Designing a minibinder against a Succinivibrio nuclease domain

How can a small protein cover a surface where greasy and aromatic side chains lie among charged ones, much of it built from β-strands? Burying hydrophobic groups is generally favorable, but polar groups that lose their water need new partners. That is the problem posed by this site on a PD-(D/E)XK nuclease domain-containing protein from Succinivibrio.

The target sequence, possibly a single domain of the protein: GDGYADIVFKNADENKAVVIEIKSSASDDDFLQDTKAALEQIEKNRYYEPFLKKVNIKTIYCYAISFYKKDCYIEVKKVK

The starting binder, 71 residues long: QPVERYRFKDGELTDENGEPVVPPDALRDFAELRQYAREGKLVVRARDPRRRRLERLVGFVLARRAERERQ

Folding the sequences together gives this model.
């Protein structure tokens, strides 16, 4: 991340917003450390903030995903 | 709100204890992500390598889900 979320979208019903931050880990031992850093980045930069006050957005999910080779680790947090 | 944790390894999605999971609601967005990417409806700031990795993960998850549903 460089101050912007990697992916942001709304679902088809436009009542959910999704924020995704992606990392690359040096090994699968680093997965949790890296996804925690991605979640902290989302929270620090408040990528979901534009959706917090929108009446129609009932749910906001934040995904932190870190890849190592063909494997990955996923943390997901609901913030609204 | 609790953080949910999943691992994708060797083509299989599991919880943090290594137990196979049916794709939970928290991962349901991956199906929509793939469709929206094809339709150009994403607000995307990811650099191409990161987007391609995510699309690959989504493809693996959806294929594995379809295989389980046929069993």
């Amino acid at each position: 991340g460089d101050g912007y979320a990697d992916i942001v979208f709304k679902n088809a019903d436009e009542n959910k917003a999704v924020v995704i931050e992606i990392k690359s880990s040096a090994s699968d031992d680093d997965f949790l450390q890296d996804t925690k850093a991605a979640l902290e980045q989302i929270e620090k930069n408040r990528y979901y903030e534009p959706f917090l006050k929108k009446v129609n957005i009932k749910t906001i999910y934040c995904y932190a995903i870190s890849f190592y080779k063909k494997d990955c680790y996923i943390e997901v947090k609901k913030v609204k | 709100q609790p953080v949910e944790r999943y691992r994708f390894k060797d083509g299989e999605l599991t919880d943090e204890n290594g137990e196979p999971v049916v794709p939970p609601d928290a991962l349901r967005d991956f199906a929509e992500l793939r469709q929206y990417a094809r339709e150009g409806k994403l607000v995307v700031r990811a650099r191409d390598p990161r987007r391609r990795r995510l699309e690959r993960l989504v493809g693996f998850v959806l294929a594995r889900r379809a295989e389980r549903e046929r069993q």

All structures here are computed, and each mutation's effect is inferred from a modelled interface rather than measured. Each candidate mutates the template, meaning the best binder so far. Target residues are marked as such, and all others belong to the binder.

1. Q: What happens on mutating aspartate 29 to asparagine, in the first helix? A: The candidate comes out about level in the prediction, and the template stays. Asp29 forms a salt bridge with target Lys16 and a hydrogen bond with target Tyr63. The similarly shaped Asn29 hydrogen-bonds to both, which suggests that a neutral polar group can stand in for the charge.

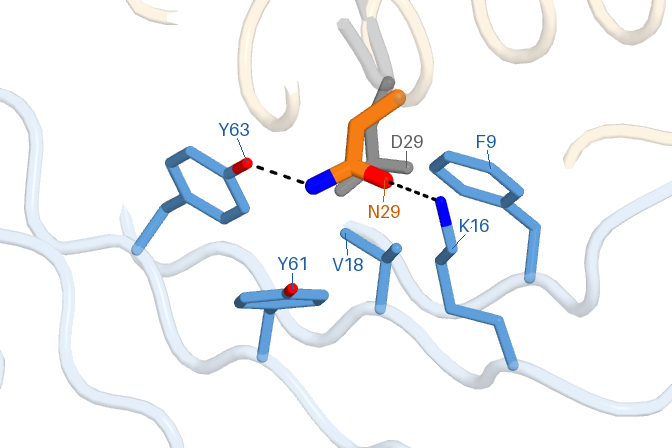
Aspartate 29 to asparagine, with the old side chain gray, the new one orange, and target residues including Lys16, Val18 and Tyr63 blue. In every panel, a dashed line is a polar contact in that particular model; some don't hold up in repeat predictions, and the text doesn't count them.

2. Q: How do the loop mutations leucine 42 to valine and arginine 45 to glutamate fare? A: Predicted binding is essentially unchanged, so neither is kept. The shorter Val42 loses leucine's packing against target Phe9. Position 45 trades contacts with target Tyr4 and Asp6 for packing against target Ile7 and a backbone hydrogen bond with target Val8. The loop seems to have comparable alternative arrangements.

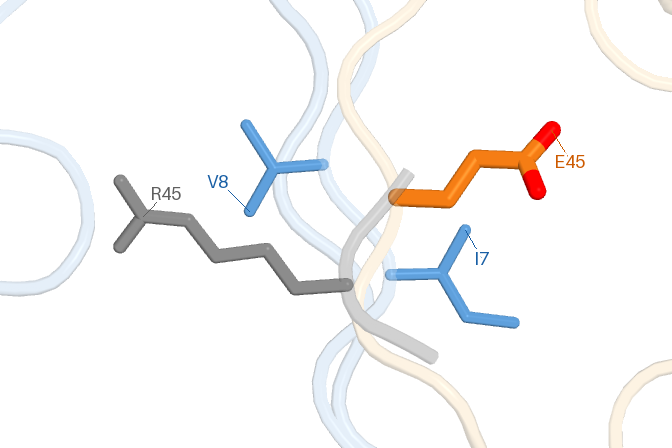
Arginine 45 to glutamate beside target Ile7 and Val8, with the old binder laid onto the new pose.

3. Q: What follows from glutamine 1 to glutamate, at the N-terminus, with arginine 53 to phenylalanine, in the second helix? A: The pair is predicted to impair binding and is dropped. Position 1 still rests against target Lys78. Arg53 hydrogen-bonds to target Ser24 and lies against target Phe67, whereas Phe53 finds no lasting partner. That loss is a plausible cause, although neither mutation is tested alone.

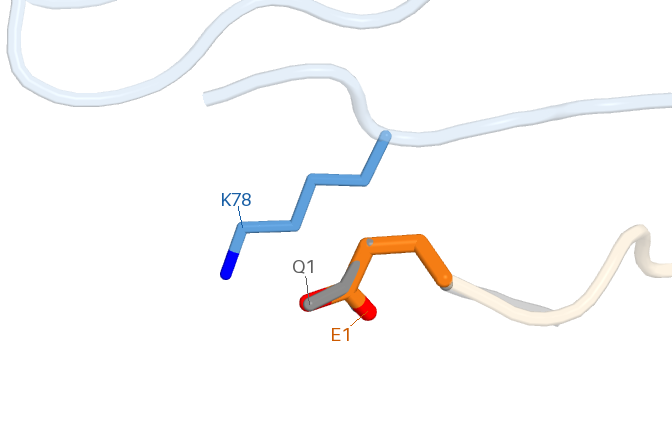
Glutamine 1 to glutamate beside target Lys78.

4. Q: What does valine 44 to methionine do in the loop between the helices? A: By the model, binding is about as likely as before, and valine stays. Val44 only grazes target Asp6 and Ile7, and Met44 only grazes target Asp6 and Ile22. The longer side chain apparently finds no pocket to fill.

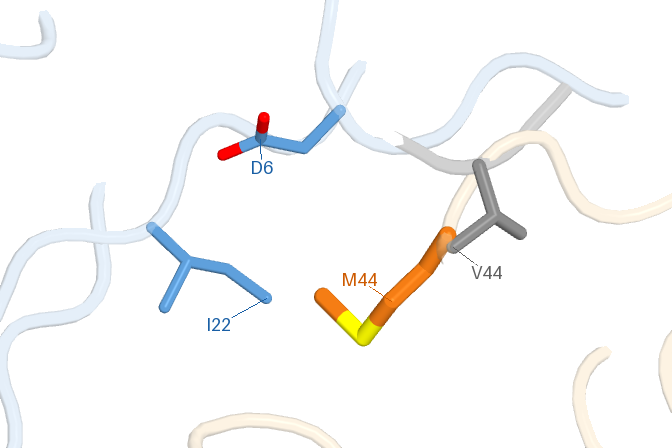
Valine 44 to methionine near target Asp6 and Ile22, with the old binder laid onto the new pose.

5. Q: What about phenylalanine 8 to leucine, in the first strand, with arginine 50 to lysine, in the second helix? A: This candidate comes out ahead in the prediction and becomes the template. Leu8 preserves the backbone pairing and packing with target Cys72. Lys50 keeps the salt bridge to target Asp6 and the packing against target Ile22, and adds a hydrogen bond to that isoleucine's backbone. The new bond may help, but either mutation could be responsible.

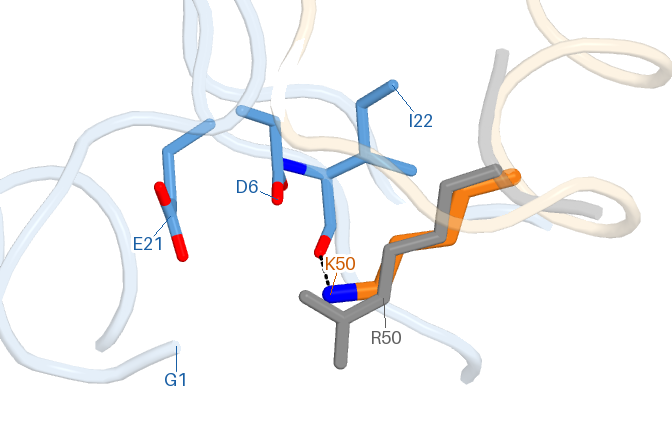
Arginine 50 to lysine among target Gly1, Asp6, Glu21 and Ile22.

6. Q: How does arginine 5 to leucine, in the strand, fare alongside leucine 33 to isoleucine, in the first helix? A: The prediction is roughly a tie, leaving the template in place. Leu5 gives up the salt bridge to target Glu75, still lies against target Tyr73 and Glu75, and reaches target Leu32. Position 33 stays against target Phe9. New hydrophobic contact may offset the lost charge pair.

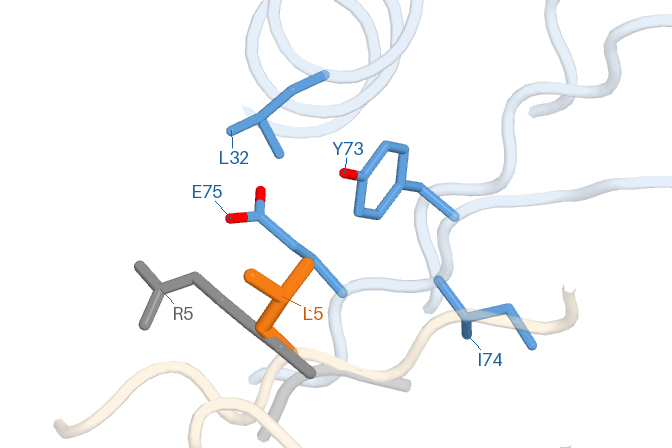
Arginine 5 to leucine near target Leu32, Tyr73 and Glu75.

7. Q: What results from arginine 5 to tyrosine with leucine 27 to phenylalanine, in the loop before the first helix? A: The candidate is far less likely to bind, by the model, and is discarded. Both rings retain their predecessors' packing, Tyr5 against target Tyr73 and Glu75, and Phe27 against target Tyr63 and Ile74. The salt bridge to target Glu75 disappears, as does Asp29's hydrogen bond to target Tyr63. Candidate 6 tolerates losing that bridge, so awkward bulk is a possible cause, though the contacts do not fully explain so large a drop.

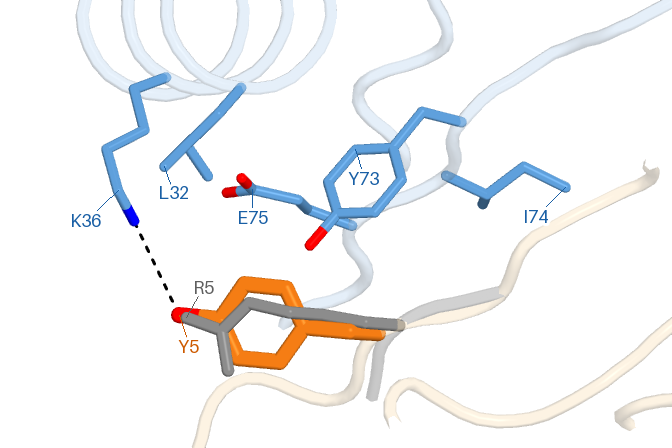
Arginine 5 to tyrosine near target Leu32, Lys36, Tyr73 and Glu75.

8. Q: What is the effect of aspartate 29 to serine and glutamate 32 to glutamine, both in the first helix? A: Together they come out behind in the prediction and are not kept. Ser29, probably too short, loses aspartate's bonds to target Lys16 and Tyr63. Position 32 leaves target Asn11 and Ala12 to hydrogen-bond with target Glu14. Either change could carry the cost.

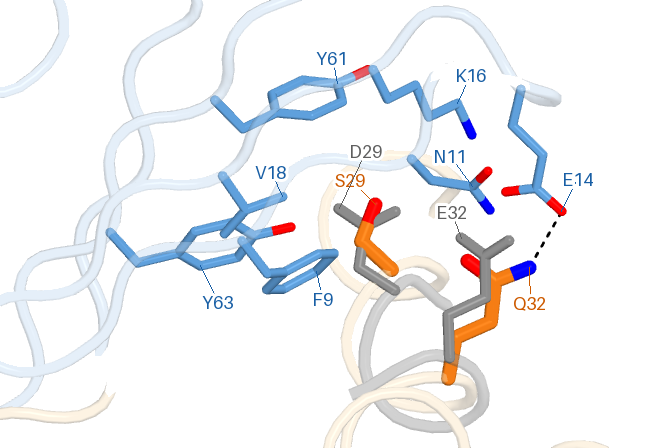
Aspartate 29 to serine and glutamate 32 to glutamine near target Asn11, Glu14, Lys16 and Tyr63.

9. Q: How does phenylalanine 30 to tryptophan fare in the same helix? A: It is predicted to impair binding, so phenylalanine stays. Trp30 keeps the contact with target Tyr63 and reaches target Ile65 and Ile74, but neighboring Asp29 loses its packing against target Val18. The larger ring may unsettle its surroundings, and touching more residues need not mean fitting better.

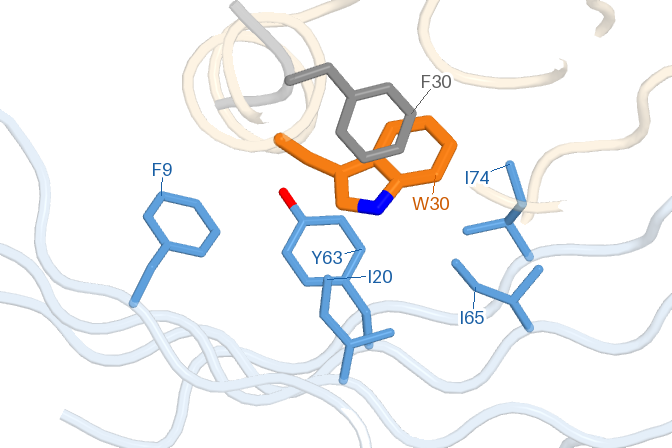
Phenylalanine 30 to tryptophan near target Tyr63, Ile65 and Ile74.

10. Q: What happens with glutamate 4 to glutamine and tyrosine 6 to glutamate, both in the strand? A: The candidate falls far behind in the prediction and is dropped. In the template, Glu4 and Tyr6 pair through their backbones with target Val76 and Ile74 respectively, and Tyr6 also packs against that isoleucine. The mutant cannot be placed reliably, so its contacts are unknown. Replacing a ring with a charge beside a hydrophobic residue is a reasonable suspect, but is not isolated here.

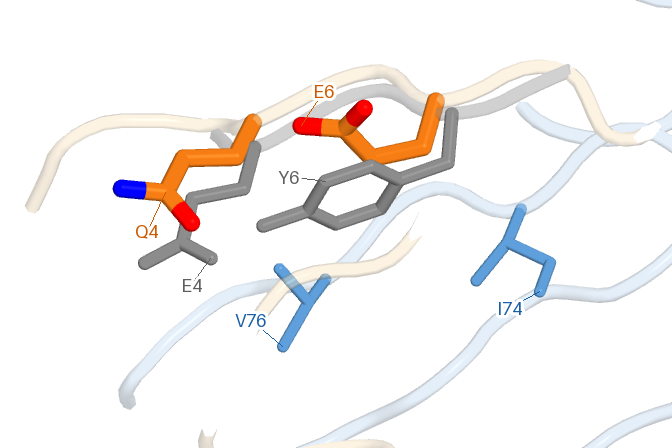
Tyrosine 6 to glutamate and glutamate 4 to glutamine, with target Ile74 and Val76.

11. Q: What does glutamate 32 to alanine do alone? A: By the model, it makes binding less likely, and the template stands. Glu32 rests against target Asn11 and hydrogen-bonds to the backbone of target Ala12, while Ala32 makes no persistent contact. Asp29 also loses its hydrogen bond to target Tyr63. Glutamate's reach and carboxylate may help seat this helix.

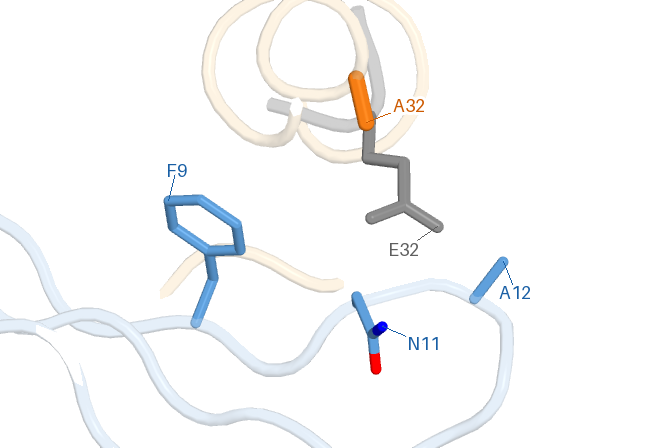
Glutamate 32 to alanine near target Phe9, Asn11 and Ala12.

12. Q: What about aspartate 29 to tyrosine with the loop mutation alanine 46 to isoleucine? A: The pair comes out behind in the prediction and is set aside. Tyr29 lies against target Lys16 and Tyr61 without aspartate's salt bridge or hydrogen bond. Ile46 adds packing against target Ile7 but loses the backbone pairing with target Asp6. Both exchange polar bonds for bulk, which may explain the result.

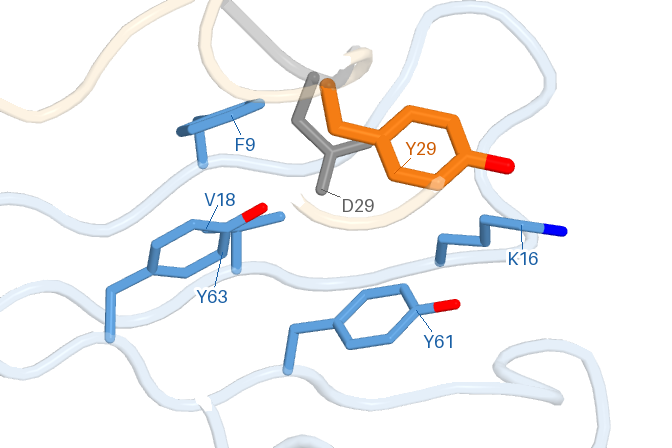
Aspartate 29 to tyrosine near target Lys16, Tyr61 and Tyr63.

13. Q: What follows from proline 24 to alanine, in the loop before the first helix? A: The mutation is predicted to improve binding and enters the template. Neither residue holds a lasting contact with the target. Elsewhere, Arg53 moves its hydrogen bond from target Ser24 to the backbone of target Lys69. Removing proline's backbone restriction might let the loop settle differently, but local contacts offer no explanation.

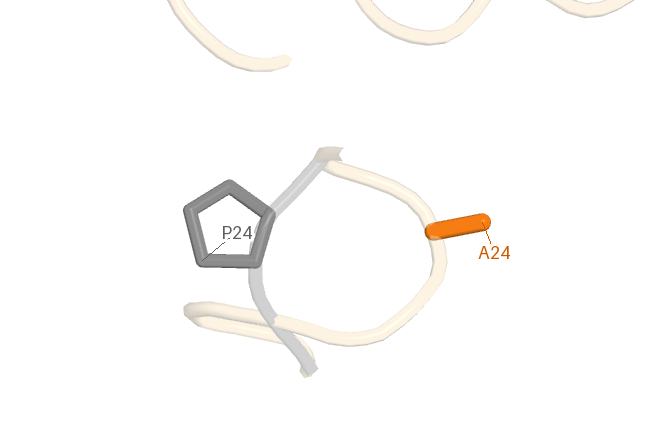
Proline 24 to alanine, with the old binder laid onto the new pose and no target residue near enough to draw.

14. Q: How do the loop mutations valine 3 to isoleucine and arginine 45 to serine fare? A: The candidate is more likely to bind, by the model, and both mutations carry forward. Ile3 keeps valine's contacts with target Glu75 and Lys77 and adds hydrophobic packing against target Leu39. Ser45 relinquishes arginine's contacts with target Tyr4 and Asp6. Isoleucine's extra carbon may help, but valine reaches the same leucine in several other candidates, and neither mutation is isolated.

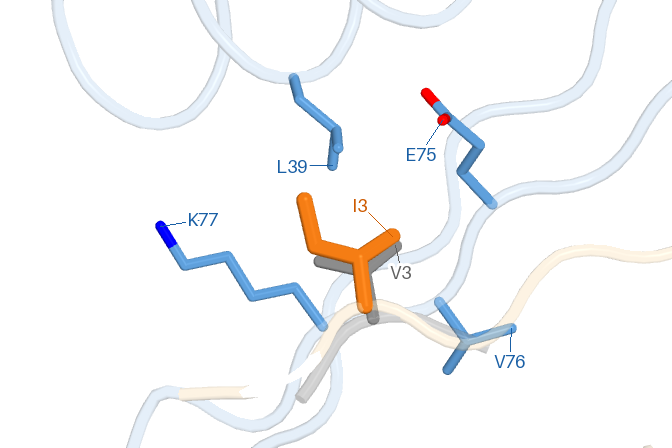
Valine 3 to isoleucine near target Leu39, Glu75 and Lys77.

15. Q: What results from tyrosine 6 to arginine, in the strand, with tyrosine 36 to lysine, in the first helix? A: They are predicted to impair binding severely and are rejected. Arg6 keeps the backbone pairing with target Ile74 but loses the packing, Lys36 merely brushes the target Phe9 that Tyr36 lies against, and the binder shifts position. These charged side chains seem to cover the hydrophobic spots poorly, though their separate effects are unknown.

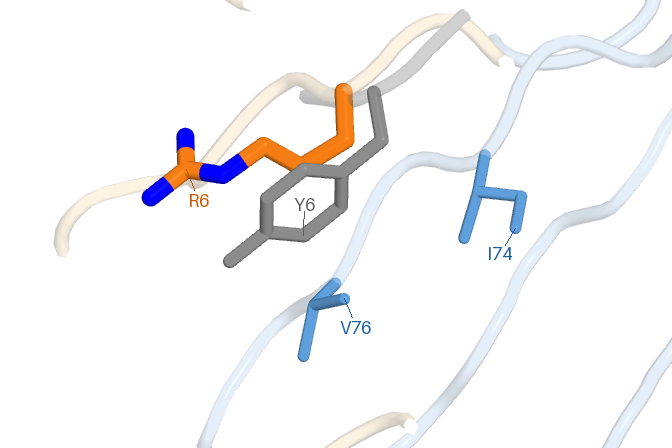
Tyrosine 6 to arginine beside target Ile74 and Val76.

16. Q: What happens with leucine 8 to glycine and glutamate 32 to histidine? A: This candidate comes out far behind in the prediction, so the template holds. Gly8 still pairs with the backbone of target Cys72 but has no side chain to pack there, and glycine tends to loosen strands. Glu32, which in this template forms a salt bridge with target Lys16, gives way to a histidine with no stable partner. Both losses may contribute.

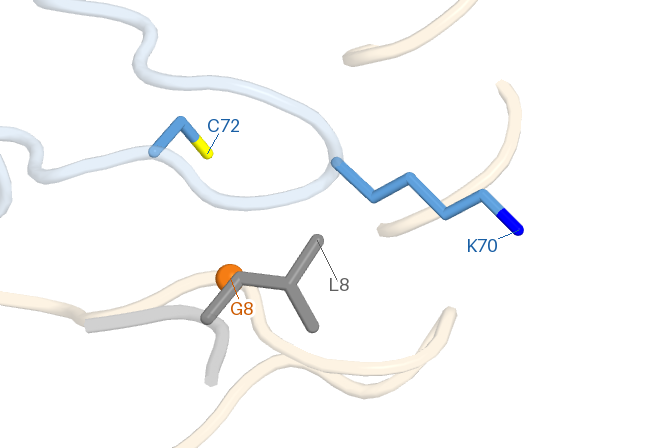
Leucine 8 to glycine near target Lys70 and Cys72.

17. Q: What is the effect of aspartate 29 to asparagine combined with tyrosine 36 to asparagine? A: Predicted binding hardly moves, and neither mutation is adopted. Asn29 again hydrogen-bonds to target Lys16 and Tyr63. Asn36 maintains the packing against target Phe9 and adds a hydrogen bond to the backbone of target Lys10, suggesting that position 36 can do without a ring.

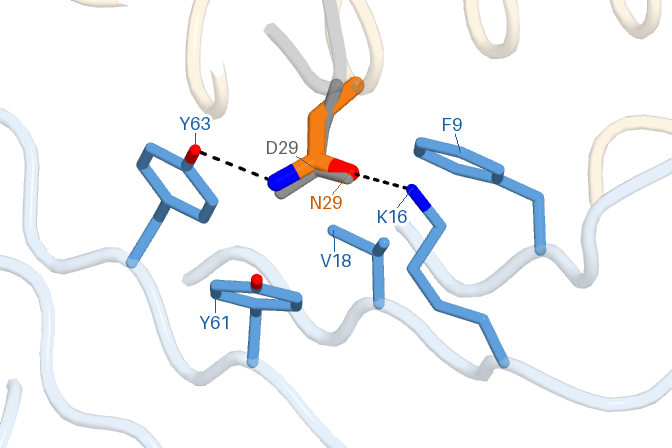
Aspartate 29 to asparagine near target Lys16, Val18 and Tyr63.

The best design overall is candidate 14, which comes out far ahead of the start in the prediction and has a confidently modelled interface. It carries valine 3 to isoleucine, phenylalanine 8 to leucine, proline 24 to alanine, arginine 45 to serine and arginine 50 to lysine.

Its sequence: QPIERYRLKDGELTDENGEPVVPADALRDFAELRQYAREGKLVVSARDPKRRRLERLVGFVLARRAERERQ

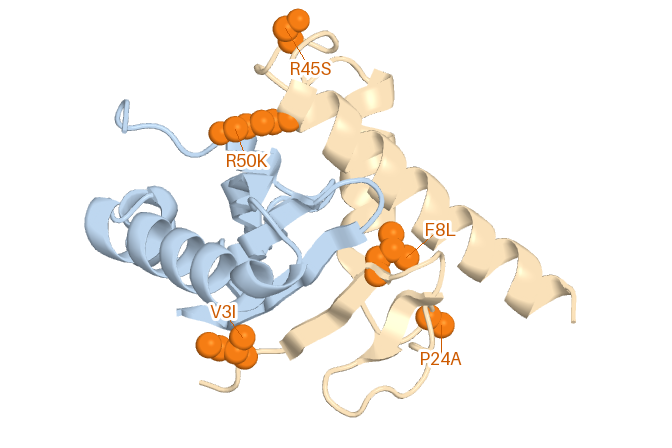
The whole final complex, with the target pale blue, the binder pale orange, and side chains that differ from the start as orange spheres.

Against this target, the predictions favor a binder strand whose positions 4, 6 and 8 pair with the backbone of target Val76, Ile74 and Cys72. Hydrophobic packing accompanies that pairing, from Tyr6 and Leu8 on the strand and from Ile3 against target Leu39.

In the first helix, they favor aspartate or asparagine at 29 to bond with target Lys16 and Tyr63, phenylalanine over tryptophan at 30, and glutamate at 32. Positions 33 and 36 tolerate substitutions that keep target Phe9 covered. In the second helix, the favored design pairs Lys50 with target Asp6, uses Arg53 for both packing and hydrogen bonding, and sets Leu54 and Leu57 against hydrophobic target residues. Alanine is preferred to proline at 24, while arginine at 45 appears dispensable.

The predictions disfavor tryptophan at 30 and alanine at 32, each tested alone. On the less certain evidence of paired mutations, they also advise against a charge at 6, glycine at 8, aromatic rings at both 5 and 27, serine or tyrosine at 29, and phenylalanine at 53.